# Fitting an antibody Fv to a DUF4307 domain-containing protein

The site on this target, a DUF4307 domain-containing protein from the Terrabacteria group, mixes small nonpolar side chains with arginine, lysine and glutamate across several strands and loops. A binder must cover the nonpolar surface while finding partners for the charges it removes from water. All structures and binding effects described here are computed, and none has been measured.

Target sequence: MFTVWVIWAGPGQTSHGLDTDDVGYEVVSAHRTVVHTQVSVDPGTTAKCAVQVLDKSYTIVGWKEIRVPASDQRTRSITTPVNTVSRGVTGLIHDCWVP

Starting Fv: VH: QVQLVQSGAEVKKPGASVKVSCKASGYTFTDNEINWVRQAPGQGLEWMGEIDPDDGDTYYDEKFQGRVTMTRDTSISTAYMELSRLRSDDTAVYYCARLASEDPTSLDYWGQGTTVTVSS VL: DIQMTQSPSFLSASVGDRVTITCRASQSISDNLAWYQQKPEKAPKRLIYKASNLASGVPSRFSGSGSGTEFTLTISSLQPEDFATYYCQQFGDSGYTFGQGTKLEIK

Here is the predicted structure of the unmutated complex.
Amino acid sequence: MFTVWVIWAGPGQTSHGLDTDDVGYEVVSAHRTVVHTQVSVDPGTTAKCAVQVLDKSYTIVGWKEIRVPASDQRTRSITTPVNTVSRGVTGLIHDCWVP
Amino acid sequence: QVQLVQSGAEVKKPGASVKVSCKASGYTFTDNEINWVRQAPGQGLEWMGEIDPDDGDTYYDEKFQGRVTMTRDTSISTAYMELSRLRSDDTAVYYCARLASEDPTSLDYWGQGTTVTVSS
Amino acid sequence: DIQMTQSPSFLSASVGDRVTITCRASQSISDNLAWYQQKPEKAPKRLIYKASNLASGVPSRFSGSGSGTEFTLTISSLQPEDFATYYCQQFGDSGYTFGQGTKLEIK
Repeated sequence: MFTVWVIWAGPGQTSHGLDTDDVGYEVVSAHRTVVHTQVSVDPGTTAKCAVQVLDKSYTIVGWKEIRVPASDQRTRSITTPVNTVSRGVTGLIHDCWVP
Repeated sequence: QVQLVQSGAEVKKPGASVKVSCKASGYTFTDNEINWVRQAPGQGLEWMGEIDPDDGDTYYDEKFQGRVTMTRDTSISTAYMELSRLRSDDTAVYYCARLASEDPTSLDYWGQGTTVTVSS
Repeated sequence: DIQMTQSPSFLSASVGDRVTITCRASQSISDNLAWYQQKPEKAPKRLIYKASNLASGVPSRFSGSGSGTEFTLTISSLQPEDFATYYCQQFGDSGYTFGQGTKLEIK
């Protein structure tokens, strides 16, 4: 009898129902990239996210930690300006957590 | 409601420095960059620079590099702009303005302005 | 550097008129263009962002259009309180650049 140790871990599920989606980004200057994300977390929960911008060599050229305020909606759309030391080519969430 | 309240008018002599304050309320101060824009009498708007109040990083217009210093005090939700080595053509109204959350390429809330007069 | 040129520099119109102000960029700025209203002795007030989005609390008679290098601000039916100077603004590699302004007077 195989014990089913297959934990039914839904994709991306963490504590407090935290989930993220990279919606897109706009490189608005050589020193700023605007990153659009959706962050889902249990209503009433505050989260923090690290948002990163990468250059063509996949080096982190920009980094911003943001607060995702508590809301009665599970999914929140967040627009984050990330200042960069050089021109970025992509912007995305690095990680989110509940503090 | 978002509000930016600036310090009062200043009269300075050439060669002096001025420091203008901008106190924010109605939002989390560290969430939005603060920009400084000036307007000489009868003239248009001239961007000077910005500060990220979360980490204190600054970006100055090349014209002001070396004369402007932007700082903040997060404990009192206040941004500062200091302009040194003042000249008569620095006479202007100085505004602080908040970077918009929904469009971080435009400025949604502005302070009332601080008149700085530089005269001999 | 991107140059922002507004036209006309001065405009006189009657209450109820449709008014159009244009802003030209020296090179493409996509839709990264905002419009501000400034009344005498007051701070600027943002009217339009990203070329065509109406800012919160701004009357619906204001509208913006355009992309690339040519942008317009339209007031569909001019009101007495619309007497002001109007500025366009772009954001790019050198930070923010404002047009020289359009002064609108009501007849």

The prefixes H: and L: mark the binder's heavy and light chains, and unprefixed residues belong to the target. Numbering is sequential along each chain. Every variant is built from, and compared with, the current lead.

## 1. H:Glu33→Tyr

H:Glu33, in CDR-H1, forms a salt bridge with Lys64. Changing it to tyrosine increases the binder's predicted affinity, and this variant becomes the current lead.

The tyrosine lies against Arg32 and Asn83 and hydrogen-bonds to the latter, while H:Asp54 takes up Lys64. The gain probably comes from adding an aromatic contact without leaving the lysine unpaired.

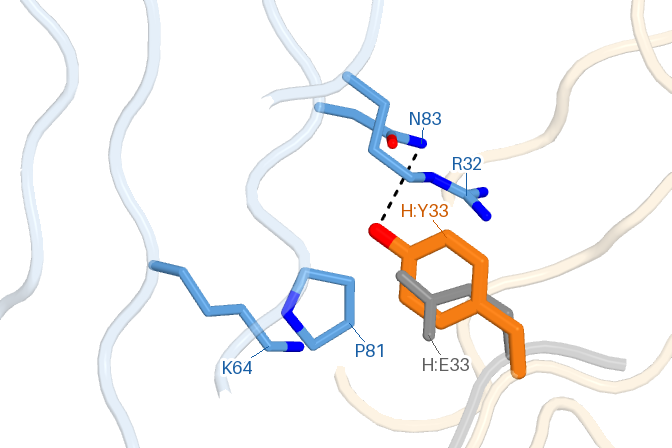
H:Glu33→Tyr with Arg32, Lys64, Pro81 and Asn83, showing the old side chain in gray, the new in orange and target residues in blue. These views use one predicted model apiece and draw its polar contacts as dashes; the text follows the consensus of the predictions, so the two can differ.

## 2. L:Asn32→Ser

L:Asn32, in CDR-L1, grazes Val28. Given serine here, the model would expect diminished binding.

Serine keeps that faint contact, but H:Tyr33 shifts its packing from Arg32 and Asn83 to Pro81, and H:Asp54 trades Lys64 for Arg67. These distant changes may matter, since the local contacts explain little.

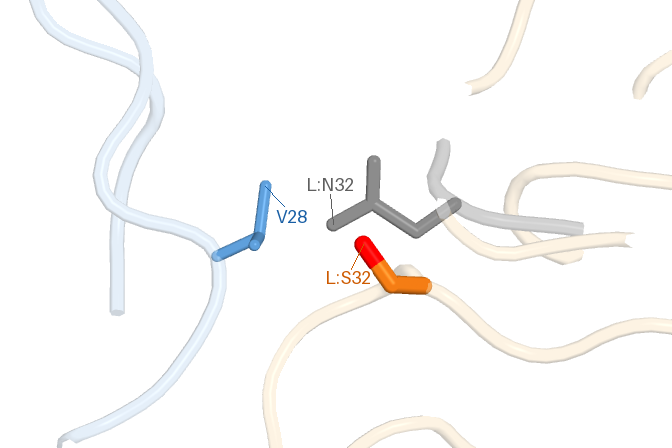
L:Asn32→Ser beside Val28.

## 3. L:Asp93→Tyr

L:Asp93, in CDR-L3, hydrogen-bonds to the Ala30 backbone and pairs with Arg87. When tyrosine replaces it, contact with the target should weaken greatly.

The variant has no reliably predicted binding position. A bulky, neutral ring cannot reproduce the salt bridge and probably fits poorly against the backbone.

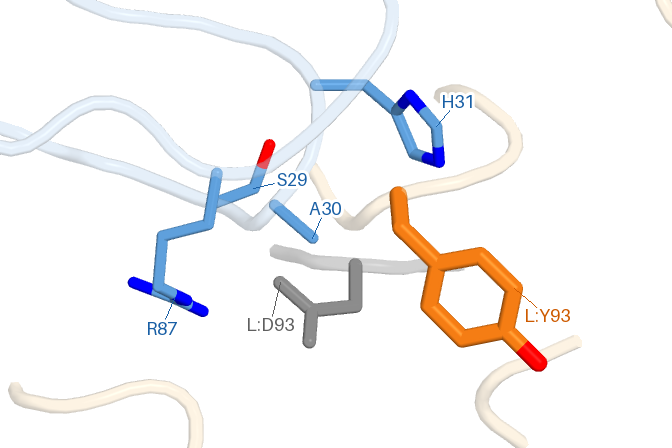
L:Asp93→Tyr with Ser29, Ala30, His31 and Arg87.

## 4. H:Tyr59→Asn

H:Tyr59, in CDR-H2, only brushes His31. The change to asparagine sharply decreases predicted affinity.

The model can no longer place the binder with confidence. The ring may support neighboring binder residues, but its slight target contact does not account for so large a loss.

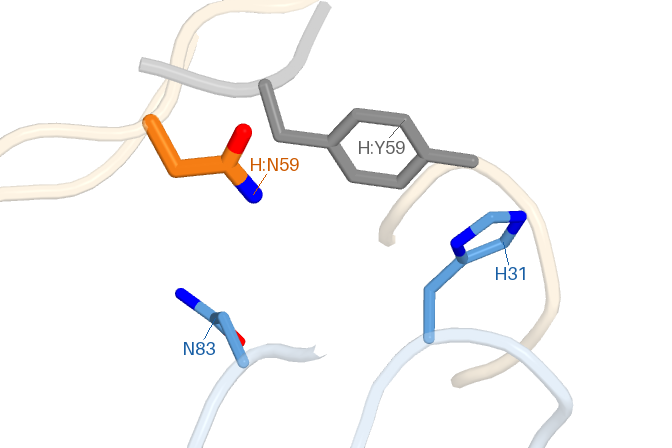
H:Tyr59→Asn with His31 and Asn83.

## 5. L:Asp93→Leu

Leucine replaces the aspartate that engages Arg87 and the Ala30 backbone. Given this substitution, the model would expect greatly diminished binding.

No dependable arrangement of the complex emerges. Leucine is much closer to aspartate in shape than tyrosine is, which points to the missing carboxylate as the shared problem.

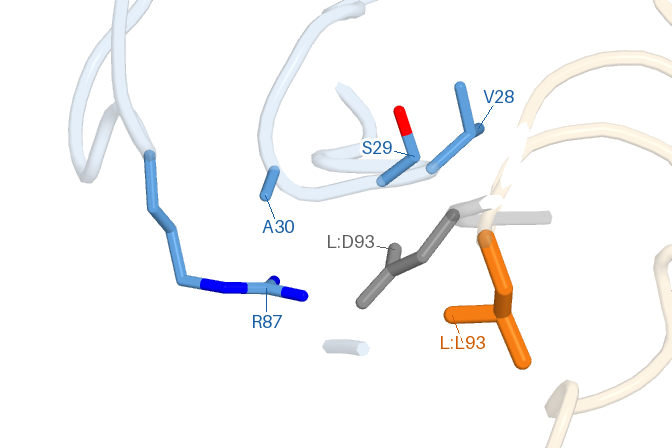
L:Asp93→Leu with Val28, Ser29, Ala30 and Arg87.

## 6. L:Phe91→Trp

L:Phe91, in CDR-L3, rests against Val28 and Arg32. When tryptophan is introduced, binding is predicted to weaken.

Tryptophan keeps both partners, but H:Tyr33 moves its packing from Arg32 and Asn83 to Pro81. H:Asp54 turns to Arg67, and H:Asp55 replaces it at Lys64. The wider ring may nudge the heavy chain into a less favorable fit.

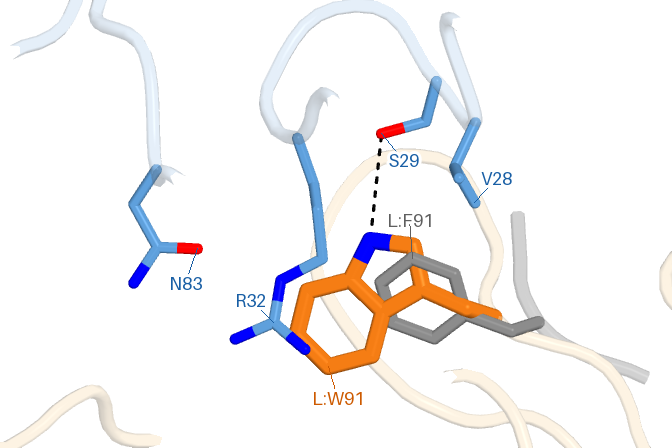
L:Phe91→Trp with Val28, Ser29, Arg32 and Asn83.

## 7. H:Thr105→Asn

H:Thr105, in CDR-H3, sits against Val28. Changing it to asparagine decreases the computed affinity.

Asparagine still meets Val28, but H:Tyr33 loses its packing against Arg32 and Asn83, and the CDR-H2 salt bridges rearrange. Compact, methyl-bearing threonine probably suits the space beside the valine better than a polar amide does.

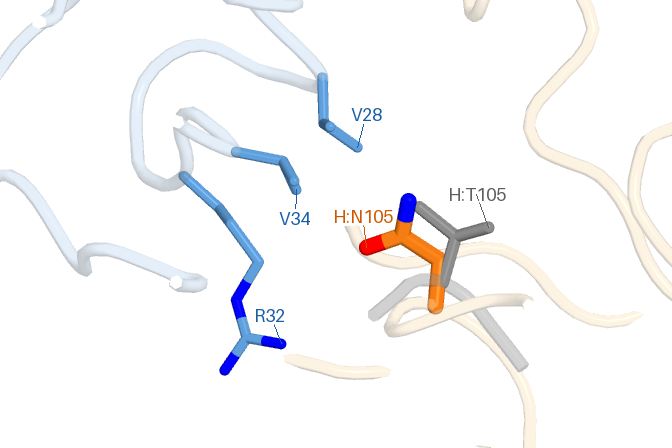
H:Thr105→Asn with Val28, Arg32 and Val34.

## 8. L:Gly92→Asp and L:Asp93→Met

In CDR-L3, L:Gly92 lightly contacts Val28 and Ser29, while L:Asp93 holds Arg87 and the Ala30 backbone. Given aspartate and methionine, respectively, the model would expect much poorer binding.

The binder's placement becomes uncertain. The substitutions cannot be separated, but an acid moved one position along apparently does not make up for losing L:Asp93.

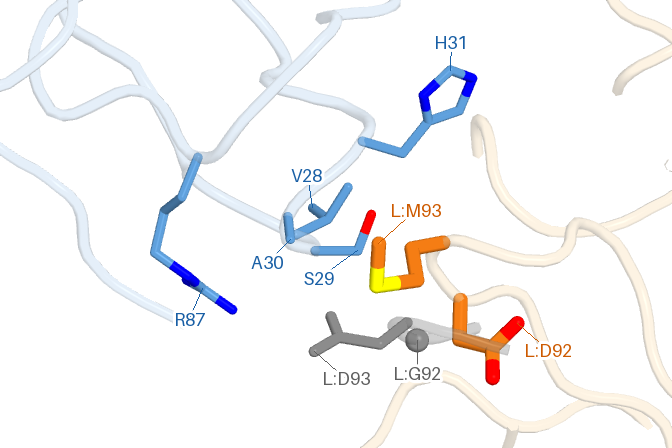
L:Gly92→Asp and L:Asp93→Met with Val28, Ser29, Ala30, His31 and Arg87.

## 9. L:Gly92→Asn

L:Gly92, which skims Val28 and Ser29, now changes alone. With asparagine in its place, contact with the target should strengthen, and this variant becomes the current lead.

Asparagine itself only grazes Ser29, but its neighbors settle in: L:Asn32 against Val28, L:Phe91 against Ser29 and L:Asp93 against Ala30. Replacing a flexible glycine may steady the loop in a shape that matches the target.

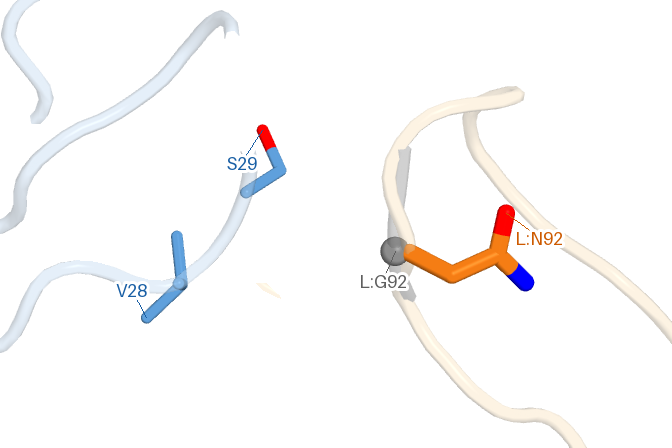
L:Gly92→Asn with Val28 and Ser29.

## 10. H:Tyr33→His

In the current lead, H:Tyr33 leans on Arg32 and Asn83. The histidine substitution greatly decreases predicted affinity.

The model finds no convincing binding mode. The smaller, more polar ring probably offers neither tyrosine's reach nor the original glutamate's attraction to this basic region.

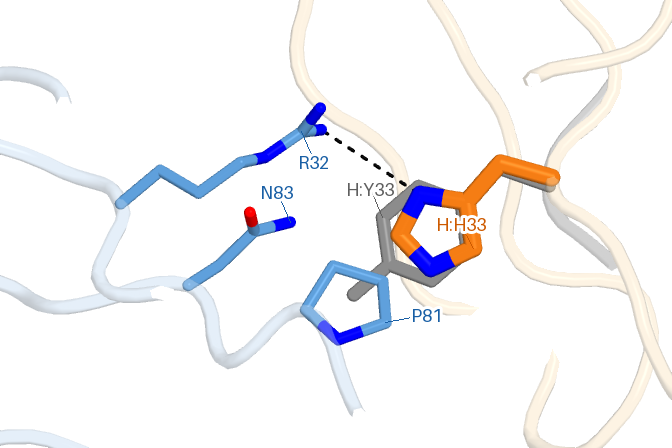
H:Tyr33→His with Arg32, Pro81 and Asn83.

## 11. H:Thr28→Ile and L:Phe91→Tyr

H:Thr28, in CDR-H1, just reaches Arg67, and L:Phe91 covers Val28, Ser29 and Arg32. Given isoleucine and tyrosine, respectively, the model would expect improved binding. Both are carried into the current lead.

Isoleucine rests against Arg67, plausibly along its nonpolar stem. Tyrosine preserves the ring contacts and adds a hydrogen bond to His31, without tryptophan's extra width. Either substitution, or both, could supply the gain.

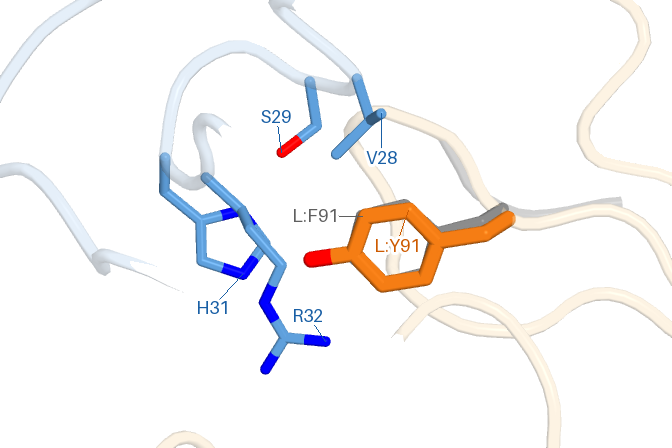
L:Phe91→Tyr with Val28, Ser29, His31 and Arg32.

## 12. H:Ser101→Asp and H:Thr105→Ile

In CDR-H3, H:Ser101 brushes Thr79 and H:Thr105 lies against Val28. When aspartate and isoleucine replace them, binding is expected to weaken greatly.

The aspartate finds no lasting partner, and isoleucine leaves Val28 for a faint contact with Arg32. H:Tyr33 gains contacts, but H:Pro104 loses its packing against Thr79 and H:Asp54 releases Lys64. Either substitution may disturb the seating of the loop.

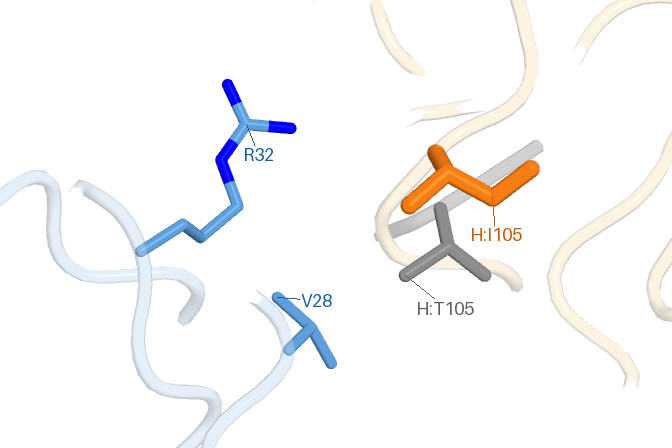
H:Thr105→Ile with Val28 and Arg32.

## 13. H:Tyr33→Ile and L:Asp93→Ser

H:Tyr33 now covers Pro81 and Asn83 and hydrogen-bonds to the latter, while L:Asp93 engages Ser29, Ala30 and Arg87. Changing them to isoleucine and serine steeply decreases the computed affinity.

No trustworthy complex is predicted. Losing the aromatic ring and losing the carboxylate could each be costly, and their shares are unresolved.

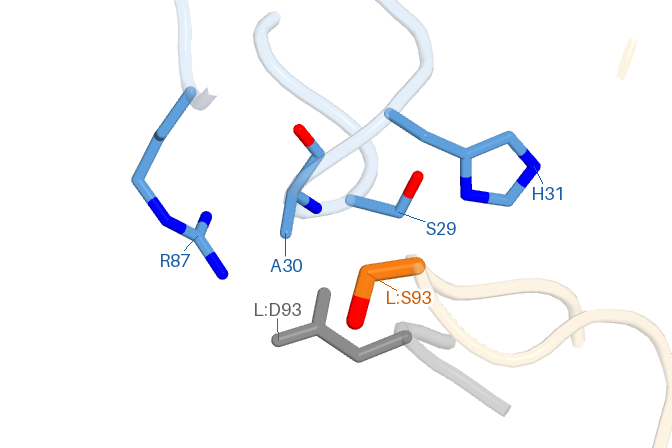
L:Asp93→Ser with Ser29, Ala30, His31 and Arg87, the variant superimposed on the earlier design's pose.

## 14. H:Thr105→Ile

Isoleucine again replaces the threonine next to Val28, this time with H:Ser101 retained. Given this substitution alone, the model would expect greatly diminished binding.

The binder shifts, bringing isoleucine against Thr79 and Pro81. H:Ile28 loses its packing against Arg67, H:Glu50 its hydrogen bond to Asn83, and H:Asp54 its salt bridge with Lys64. Taken with the asparagine result, this suggests that the position needs threonine's small size and mixed polarity.

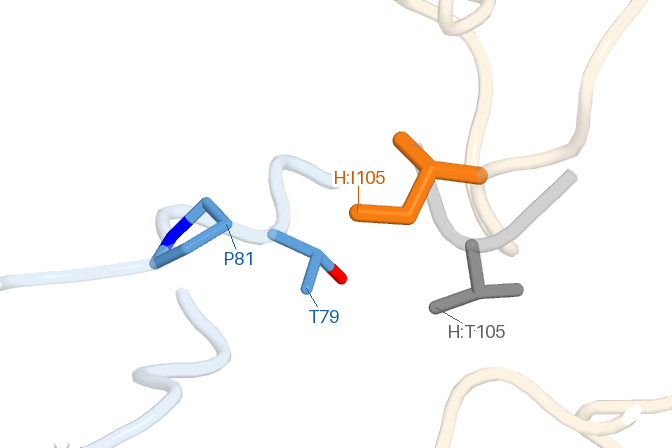
H:Thr105→Ile with Thr79 and Pro81, the old binder superimposed on the new pose.

## 15. H:Asn32→Tyr and H:Ser101→Asp

H:Asn32, in CDR-H1, has no persistent target contact, and H:Ser101 skims Thr79. When tyrosine and aspartate are introduced, respectively, predicted binding weakens severely.

Neither gains a partner. L:Tyr91 adds a hydrogen bond to Ser29, but H:Asp54 parts from Lys64. These modest changes do not readily explain the size of the loss or identify the substitution responsible.

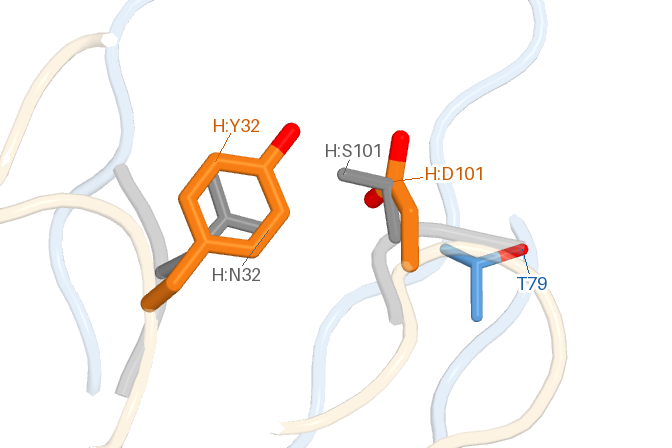
H:Asn32→Tyr and H:Ser101→Asp with Thr79.

## 16. H:Asn32→Tyr

Here H:Asn32, which lacks a steady target partner, is the only residue replaced. The change to tyrosine greatly decreases modelled affinity.

Tyrosine also makes no lasting contact, yet the salt bridges from H:Asp31 to Arg67 and H:Asp54 to Lys64 disappear, as does the packing of H:Pro104 against Thr79. The ring may crowd the surrounding loops. This substitution could account for the preceding result, leaving the effect of H:Ser101→Asp unknown.

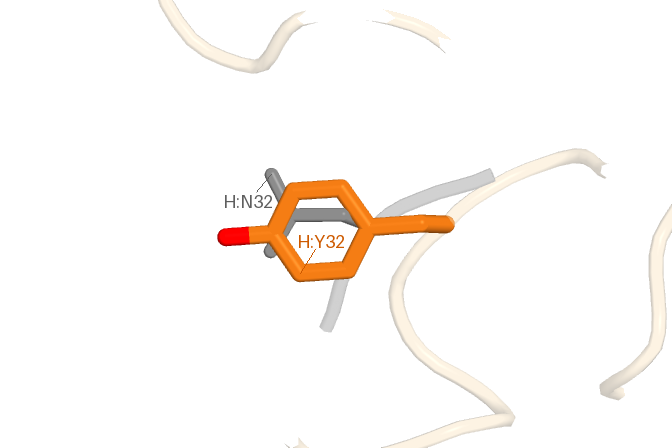
H:Asn32→Tyr, with no target residue near enough to be drawn.

## 17. H:Asp31→Ser and H:Glu50→Trp

H:Asp31, in CDR-H1, pairs with Arg67, while H:Glu50, in CDR-H2, pairs with Arg32 and hydrogen-bonds to Asn83. Given serine and tryptophan, respectively, the model would expect far weaker binding.

The binder has no well-defined position on the target. Removing acidic partners from both arginines is a likely cause, perhaps compounded by tryptophan's bulk, although neither substitution is tested alone.

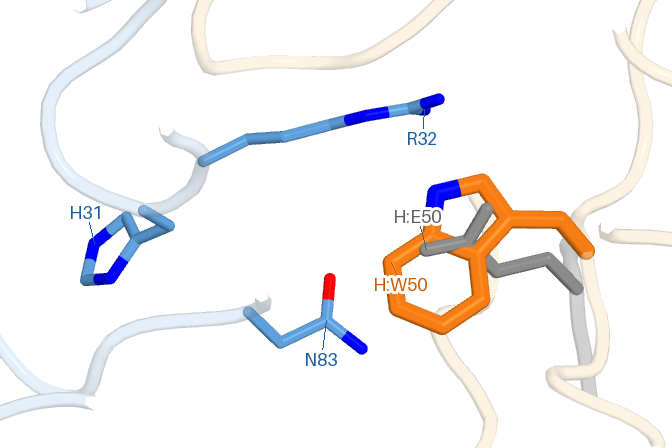
H:Glu50→Trp with His31, Arg32 and Asn83.

## 18. H:Ile34→Met

H:Ile34, in CDR-H1, makes no sustained contact with the target. When methionine replaces it, binding is expected to persist essentially unchanged, and the current lead is kept.

Methionine likewise stays out of the interface. The side chain probably faces into the antibody, where a similar nonpolar residue is tolerated.

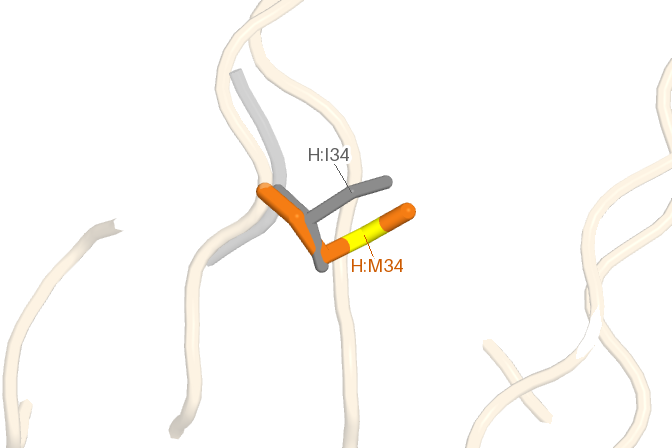
H:Ile34→Met, with no target residue close enough to appear.

## The final design and what the target favors

The best design is variant 11, which carries H:Thr28→Ile, H:Glu33→Tyr, L:Phe91→Tyr and L:Gly92→Asn. It is predicted to bind far better than the starting Fv, with a confidently modelled interface.

Final Fv: VH: QVQLVQSGAEVKKPGASVKVSCKASGYIFTDNYINWVRQAPGQGLEWMGEIDPDDGDTYYDEKFQGRVTMTRDTSISTAYMELSRLRSDDTAVYYCARLASEDPTSLDYWGQGTTVTVSS VL: DIQMTQSPSFLSASVGDRVTITCRASQSISDNLAWYQQKPEKAPKRLIYKASNLASGVPSRFSGSGSGTEFTLTISSLQPEDFATYYCQQYNDSGYTFGQGTKLEIK

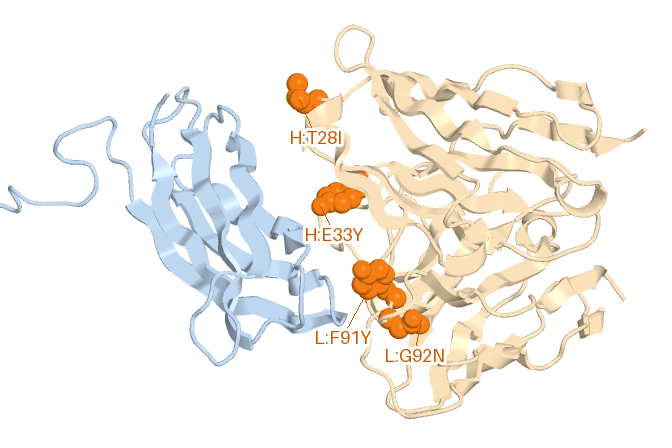
The whole final complex, with the target in pale blue, the binder in pale orange and side chains that differ from the start as orange spheres.

The predictions favor carboxylates facing the target's basic residues: H:Asp31 at Arg67, H:Glu50 at Arg32, H:Asp52 and H:Asp54 at Lys64, and L:Asp93 at Arg87. The evidence is strongest for L:Asp93, which also holds the Ala30 backbone and whose every replacement leaves the complex uncertain. The acidic Glu26 pairs with L:Lys50, although the like charge of L:Asp31 remains close by.

Among these charges, the favored rings both pack and hydrogen-bond: H:Tyr33 covers Pro81 and bonds to Asn83, and L:Tyr91 covers Val28, Ser29 and Arg32 and bonds to His31. H:Tyr59 is also best retained beside His31. Compact side chains suit the nonpolar strand surface, with H:Pro104 over Val34, Thr79 and Pro81, and H:Thr105 against Val28. L:Asn92 appears to help through loop shape, while H:Ile28 adds packing at Arg67 whose separate value is untested.

The predictions argue against stripping an acid from a target arginine, replacing H:Tyr33 or H:Tyr59 with smaller residues, and adding bulk in the form of L:Trp91 or H:Ile105. They also favor keeping H:Asn32 and L:Asn32, which make little direct contact but seem to help position the residues that carry the interface.